Designing a minibinder against a methyl-accepting chemotaxis protein

The target, from Thermosynechococcus vestitus: MGGSHHHHHHGMASMTGGQQMGRDLYDDDDKDHMAAVQLSELRDRQAIFETLVAKGRELLACDRVIVYAFDDNYVGTVVAESVAEGWPQARDQVIEDPCFREHWVEAYRQGRIQATTDIFKAGLTECHLNQLRPLKVRANLVVPMVIDDQLFGLLIAHQCSEPRQWQEIEIDQFSELASTGSLVLERLHFLEQTIA

The starting binder, 87 residues long: MKRKYFKDNEDSSRSISELLERLMEKFWRQIDNLPDENQIEFARFFLELFIEFLEKLRDSDDSEEREEIFDKYTEKLREKYEKLKKK

Computed backbone of the complex, before any changes:
């Protein structure tokens, strides 16, 4: 059961039965212990995400790197960001991607990489442009974070200052970082808990 | 030193992908032996080291050089592990 959110009305902690937090039938001491454990695990997971975005931005020498993580309903949240001074923060903006449908999820789950030199010349839908325009994105590189054929998020790089042709070696390196980060998170059991 | 390189090159046993897997295996064995509070620091160190390792492997010219890089980075990982094991 959740911290501050009611679980039925916002891209929410699980709507599934049984496990919903039947905790309202339990002792207050049990709830306090579980909350403390969950907070510690969230802090530890966040530290890994923060390392991924910081190293990713150094690796590419770009303007922003974010982790966009999915819940069980594939509602995405920016859970970490490294952004160069002067560019808008993704965390300060509502990022809902209604364009990220099940068929796009399947493509990324299978390893799709999206490398876009200039978002204004790539034939993107207005849906995608409306997501990127507030962040002043010019070039976009999206690689999947996949473990055992499960997509739990995207590692995303932006160039904001100018269009940018992503080189094959840059794409390979960024993808390796995403894969390695995903394996680290899985090994530490951070992927088994929905980000909420 | 063409003789050694020639034999190793034909085997192709030290591909970049194989060396990445070997470093990851060493990381897994080491992190399992650390207290929970030190595992996060070790994991962050590993991710930083991994990027350097990847860049060095991509810049390398042959399998002997890549194995030397692997040995160097394995030692860096071991040194950090020993420091955290003692904390």
């Amino acid at each position: 059961m959740g911290g501050s959110h009611h679980h039925h009305h916002h891209g929410m902690a699980s709507m599934t039965g049984g496990q919903q937090m039947g905790r309202d039938l339990y002792d207050d001491d049990d709830k306090d212990h579980m909350a403390a454990v969950q907070l510690s695990e969230l802090r530890d997971r966040q530290a890994i995400f923060e390392t991924l975005v910081a190293k990713g931005r150094e690796l590419l020498a770009c303007d922003r790197v974010i982790v966009y993580a999915f819940d069980d309903n594939y509602v995405g949240t920016v859970v970490a960001e490294s952004v160069a001074e002067g560019w808008p923060q993704a965390r300060d903006q509502v990022i809902e991607d209604p364009c990220f449908r099940e068929h796009w999820v399947e493509a990324y789950r299978q390893g799709r990489i999206q490398a876009t030199t200039d978002i204004f010349k790539a034939g993107l839908t207005e849906c995608h442009l409306n997501q990127l325009r507030p962040l002043k994105v010019r070039a976009n590189l999206v690689v999947p974070m996949v473990i055992d054929d499960q997509l739990f998020g995207l590692l995303i790089a932006h160039q904001c200052s100018e269009p940018r042709q992503w080189q094959e070696i840059e794409i390979d390196q960024f993808s390796e970082l995403a894969s390695t980060g995903s394996l680290v998170l899985e090994r530490l059991h951070f992927l088994e808990q929905t980000i909420a | 030193m063409k003789r050694k390189y020639f034999k190793d090159n034909e085997d192709s046993s030290r591909s970049i992908s194989e060396l990445l897997e070997r470093l990851m295996e060493k990381f897994w064995r080491q992190i399992d032996n650390l207290p929970d509070e030190n595992q996060i620091e070790f994991a962050r160190f590993f991710l930083e080291l991994f990027i350097e390792f990847l860049e060095k492997l991509r810049d390398s010219d042959d399998s002997e050089e890549r194995e030397e890089i692997f040995d160097k980075y394995t030692e860096k990982l071991r040194e950090k592990y020993e420091k955290l094991k003692k904390k």

The site is largely helical and draws on two stretches of the target, roughly S40 to A61 and Q159 to T194. It mixes nonpolar side chains, such as L177, L183 and L188, with charged ones, such as D44, K55, E176 and R187. The starting binder meets it with M24, F27, W28 and D32 from helix 1, and with a face of helix 2 running from I40 to R58. Every structure and outcome here is computed; none comes from a measurement. Mutations are always in the binder, and each mutant is built on the best design so far.

Does E48->D improve binding, or is it a liability? It is a predicted liability. In helix 2, E48 rests against the target's K55. Aspartate keeps the negative charge but is one carbon shorter, so reach may matter, although the mutant cannot be placed on the target reliably enough to tell. E48 stays.

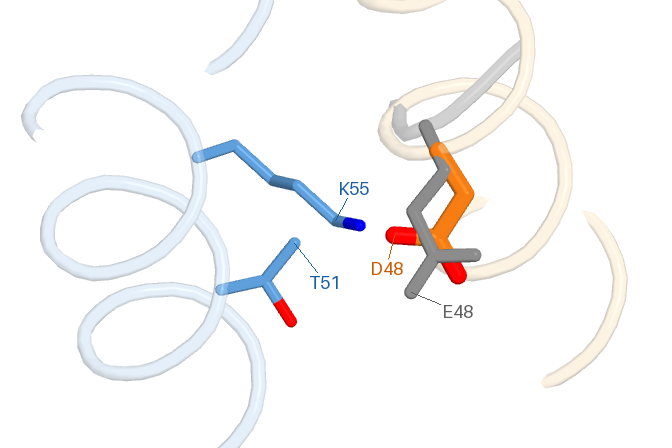
E48->D near the target's T51 and K55, with the old side chain in gray, the new one in orange and target residues in blue. Here and below, any dashes link polar atoms that lie close in one sampled model; a bond that most other predictions lack is treated as absent in the text.

Does D32->W make the binder less effective? Yes, it is predicted to bind less well. D32, in helix 1, forms a salt bridge with the target's R187. Tryptophan removes the charge and adds a bulky ring, and without a dependable model of the complex those effects cannot be separated. The mutation is dropped.

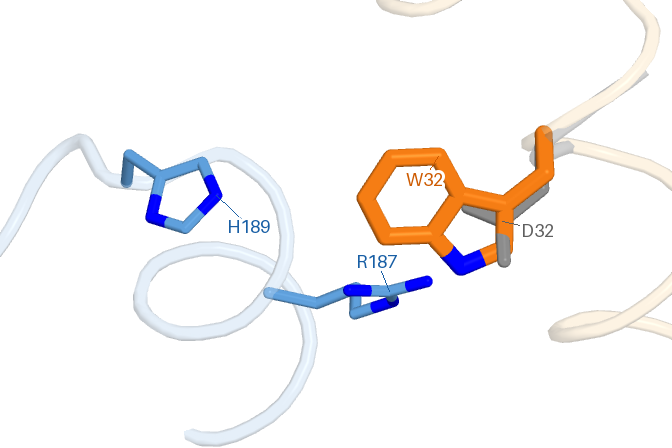
D32->W overlaid on the earlier design's pose, beside the target's R187 and H189.

Which binds more strongly, the E48->W mutant or the best design so far? The best design so far does, by prediction, and it stays. The mutant's binding position is uncertain. Since both a shorter acid and a large aromatic fall short, glutamate's combination of length and charge may suit the target's K55.

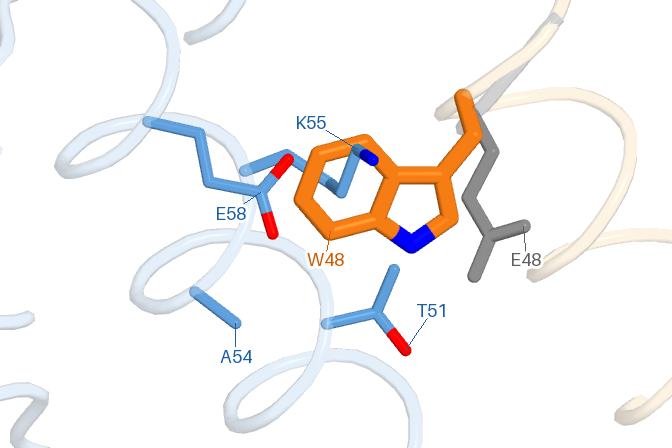
E48->W overlaid on the earlier design's pose, with the target's T51, A54, K55 and E58.

Would adopting L20->N improve the binder? No, it is computed to be a lateral change. Leucine and asparagine alike only graze the target's E176 from helix 1, which may explain the indifference. The binder's R44 loses its hydrogen bond to the target's T51 at no evident cost. L20 is retained.

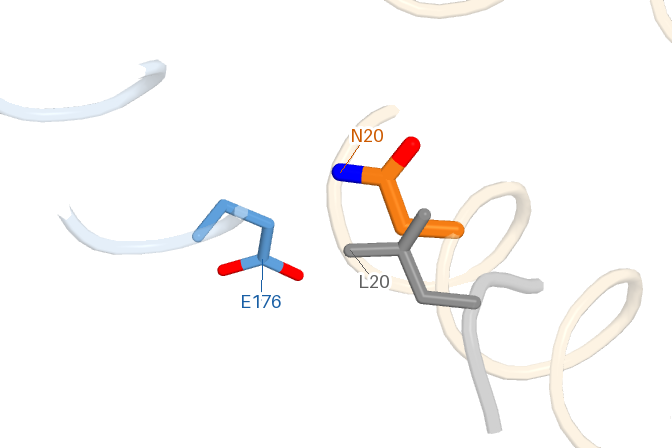
L20->N beside the target's E176.

Does M24->R + I40->R + E48->Q disrupt association with the target? Yes, predicted association suffers. Beforehand, M24 lies against the target's T180 and L183, I40 against its D44, L188 and F190, and E48 against its K55. The mutant adds two positive charges and removes a negative one, but it yields no trustworthy complex, and no single mutation can be blamed. The set is discarded.

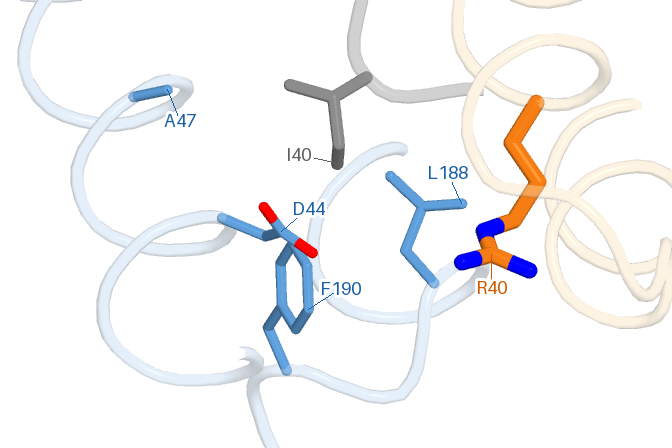
I40->R overlaid on the earlier design's pose, among the target's D44, A47, L188 and F190.

Is the effect of M24->R alone on affinity positive, negative or null? Positive, in the prediction. Where methionine simply leans on the target's T180 and L183, arginine forms a salt bridge with E176 and a hydrogen bond to T180. Its long, charged side chain seems to suit these polar neighbors. The binder shifts, losing the hydrogen bond from R44 to the target's T51 and the contact of I51 with the target's L59. This becomes the best design so far.

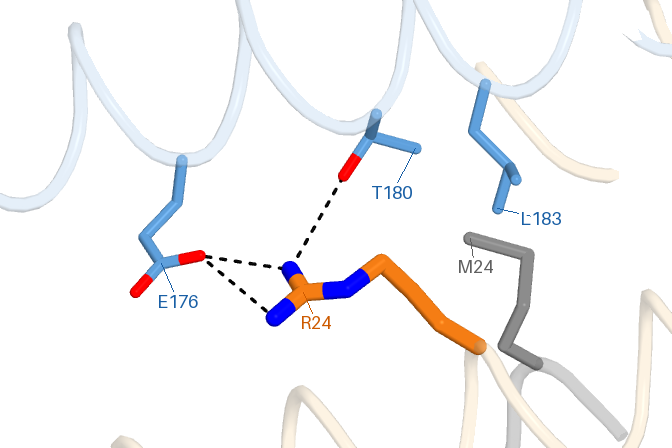
M24->R with the target's E176, T180 and L183.

Does I40->K help binding, or is it a liability? It is predicted to be a serious liability. I40 sits against the target's D44 and L188, and with lysine there no bound arrangement is convincing. Losing a branched nonpolar side chain beside L188 might be costly in this setting, but the contacts cannot confirm it. The mutant is set aside.

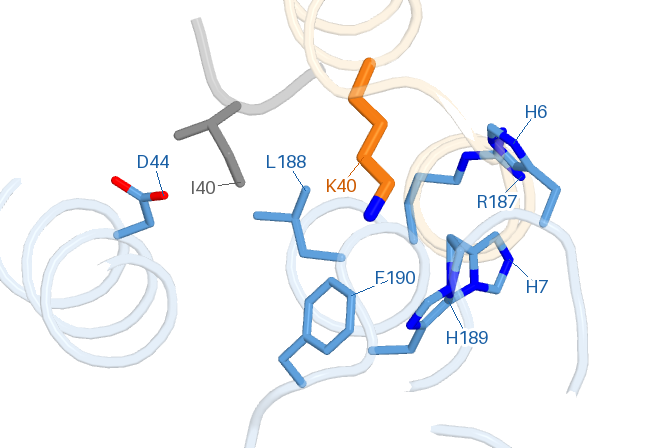
I40->K overlaid on the earlier design's pose, with target residues including D44, L188 and F190.

Does A43->W leave the binder less effective? Yes, modelled binding is weaker. The small alanine in helix 2 touches the target's L188, whereas tryptophan meets V184 and the binder moves. W28 gains a backbone hydrogen bond with the target's R187, but R24 loses its salt bridge to E176 and its hydrogen bond to T180. The ring probably needs more room than this spot offers, and A43 stays.

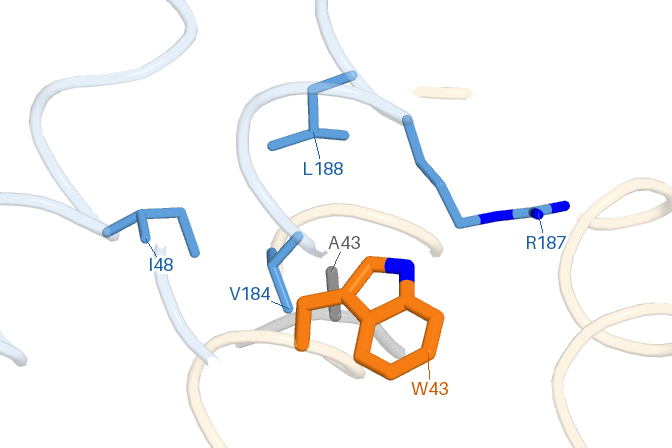
A43->W among the target's I48, V184, R187 and L188.

Which binds more strongly, I40->K + R44->F + L54->Q or the best design so far? The mutant is predicted to be far stronger. K40 keeps the contacts with the target's D44 and L188 and adds a salt bridge to D44. R44 touches only the target's A47, while F44 spreads across D44, A47, I48 and L188. Q54, like the leucine before it, lies against the target's Q173, and it hydrogen bonds to that residue's backbone.

All three mutations are carried forward, including the lysine that fares so badly alone. Perhaps F44 supplies the nonpolar packing that lysine lacks while removing a neighboring positive charge, but the credit belongs to the combination.

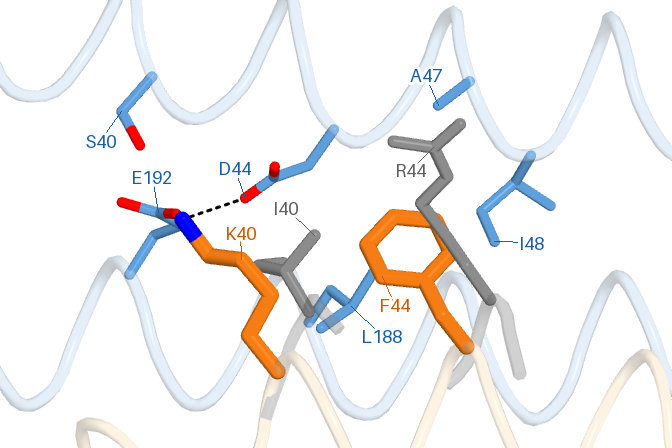
I40->K + R44->F with target residues including D44, A47, I48 and L188.

Would switching to D32->E be an improvement? No, the prediction is a sideways move. The longer acid gives up the salt bridge with the target's R187 and only brushes it, suggesting that this bridge contributes little. D32 remains.

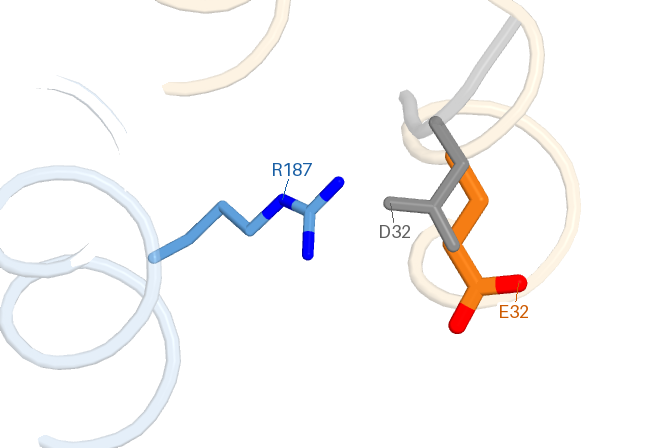
D32->E beside the target's R187.

Does D32->N disrupt association? No, computed association is about the same. The neutral amide replaces the salt bridge to the target's R187 with a hydrogen bond. A negative charge seems dispensable here, which points to bulk as the likelier trouble with tryptophan. The mutation is not kept.

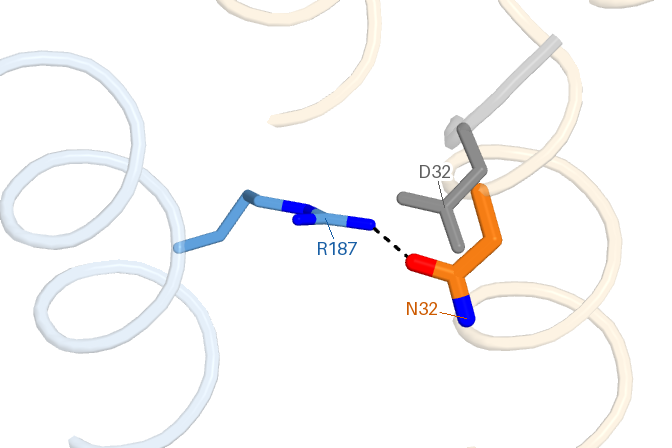
D32->N beside the target's R187.

Is the effect of Y5->F + D32->A + D36->H on affinity positive, negative or null? It is predicted to be roughly null. Loop position 5 has no lasting target contact with either ring, and A32 hardly reaches the target's R187. In helix 2, H36 keeps aspartate's contact with the target's L191 and adds I195, while F50 loses touch with the target's E176. These changes may cancel or may each be minor, and none is adopted.

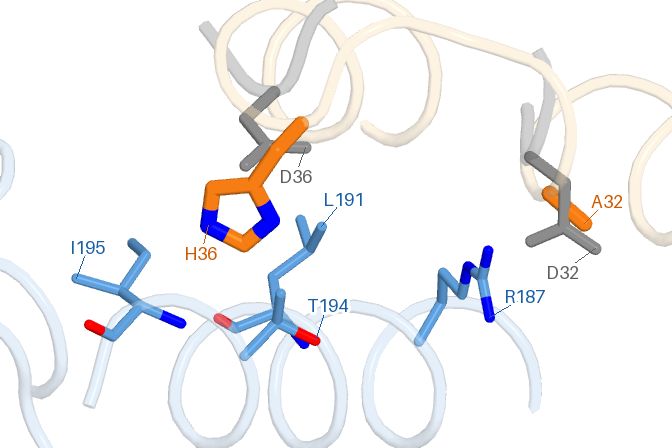
D36->H + D32->A with the target's R187, L191, T194 and I195.

Does I31->W + D36->N + Q54->I improve binding, or is it a liability? It is a large predicted liability. W31 extends the contact with the target's R187 to L188, but N36 lets go of L191. I54 reaches the target's L59 while giving up the hydrogen bond to the backbone of Q173. The binder shifts, taking R24 and F27 off the target's L183 and breaking the hydrogen bond from Q39 to R187. The new nonpolar contacts apparently cannot repay those losses, and the set is rejected.

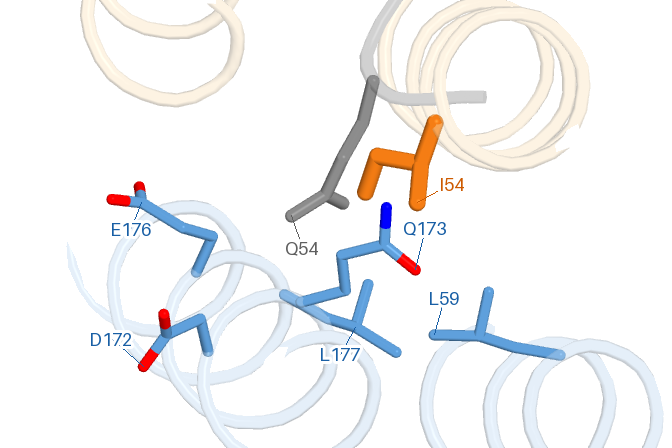
Q54->I among the target's L59, D172, Q173, E176 and L177.

Does F27->V + F46->Q + F50->Y render the binder less effective? Yes, far less effective in the model. F27 covers the target's L183 and F46 its T180, and neither replacement holds a steady contact. Y50 stays against the target's E176 and T180 and adds a hydrogen bond to E176, but the binder moves and R24 loses its hydrogen bond to T180. Lost aromatic packing is a plausible cause. All three phenylalanines stay.

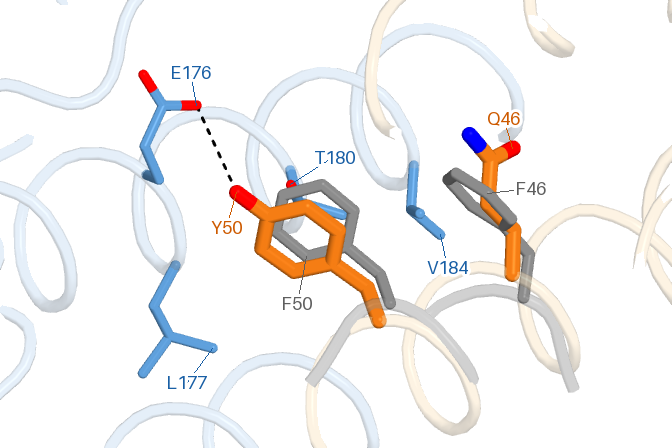
F50->Y + F46->Q with the target's E176, L177, T180 and V184.

How does D32->W + Q39->M + F46->D rank against the best design so far? The mutant is expected to bind far more weakly. W32 and M39 merely skim the target's R187, in place of a salt bridge and a hydrogen bond, and position 39 also loses the target's L191. D46 has no steady contact where phenylalanine meets the target's T180, and the binder shifts. Polar bonds and packing go together, so either could be responsible. Nothing is carried forward.

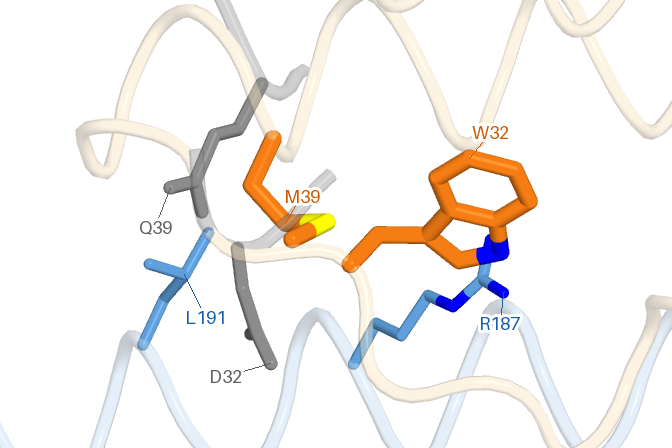
Q39->M + D32->W beside the target's R187 and L191.

Would taking up R24->Q + F50->S + I51->E improve the binder? No, it is a major predicted setback. Q24 still hydrogen bonds to the target's T180 but lacks the salt bridge to E176. Little S50 scarcely reaches T180, where phenylalanine covers both residues. E51 stays by the target's K55 but loses the nonpolar L177. As the binder moves, Q54 also parts from the target's Q173. The middle of the interface seems to loosen, and the mutant is dropped.

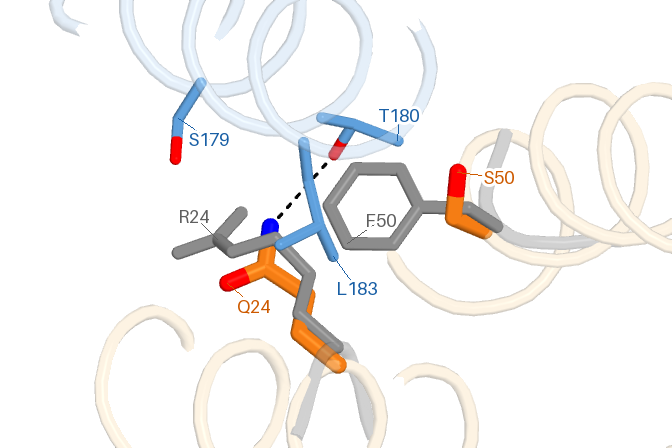
R24->Q + F50->S near the target's S179, T180 and L183, with the old binder overlaid on the new pose.

Does D36->L disrupt association? No, it is predicted to promote it. Aspartate lies against the target's L191, while leucine makes only glancing contact with F190, L191 and T194. Elsewhere, the binder's F6 gains the target's I169 and Q173, W28 loses R187, and R58 loses Q173. Removing a charge beside a mostly nonpolar patch may help, though the local contacts do not clearly explain the gain. This mutant is now the best design so far.

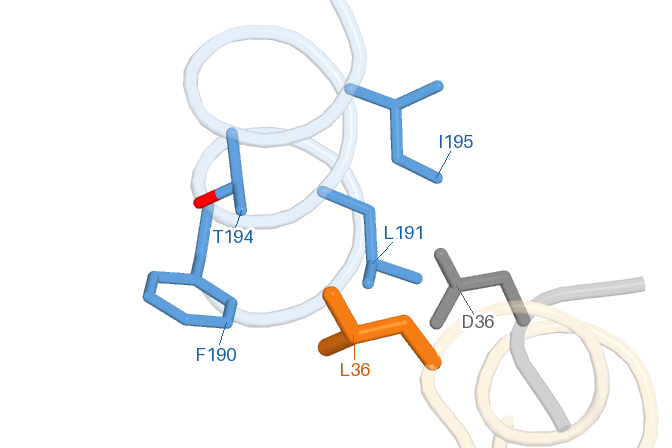
D36->L with the target's F190, L191, T194 and I195.

Is the effect of S17->N + W28->Q + I31->V on affinity positive, negative or null? Essentially null, as computed. In helix 1, N17 turns a faint contact with the target's D172 into a hydrogen bond. The smaller Q28 and V31 still meet the target's L183 and R187, respectively, while F6 slips off I169 and Q173. Gains and losses may balance, and the mutations are not kept.

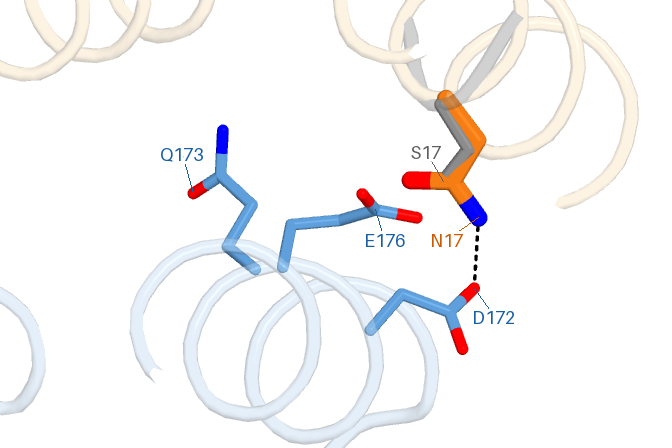
S17->N near the target's D172, Q173 and E176.

The best design overall carries M24->R + D36->L + I40->K + R44->F + L54->Q. It is predicted to bind far better than the starting binder, and its interface is modelled with confidence.

Its sequence: MKRKYFKDNEDSSRSISELLERLREKFWRQIDNLPLENQKEFAFFFLELFIEFQEKLRDSDDSEEREEIFDKYTEKLREKYEKLKKK

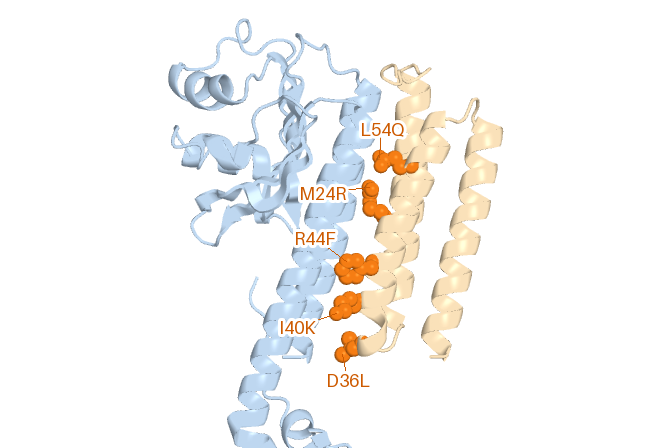
The whole final complex, with the target in pale blue, the binder in pale orange and the side chains that differ from the start as orange spheres.

What does this target want from a binder? The predictions favor arginine at binder position 24, facing the target's E176 and T180, and leucine over aspartate at 36, near its L191. Each is supported by a single mutation. They also favor K40, F44 and Q54 as a set: a positive charge for the target's D44, a ring over I48 and L188, and an amide that hydrogen bonds to Q173. Phenylalanines at 27, 46 and 50 and isoleucine at 51 appear to supply the packing around the target's L177, T180 and L183, with Q39 bonding to R187, though that evidence comes only from combined mutations.

The predictions tolerate asparagine at 20 and glutamate or asparagine at 32. They disfavor tryptophan at 32 or 43, aspartate or tryptophan in place of E48, and lysine at 40 without its companion mutations. They also caution against judging a mutation by a new contact alone, since several mutants gain one while shifting the binder away from contacts it already has.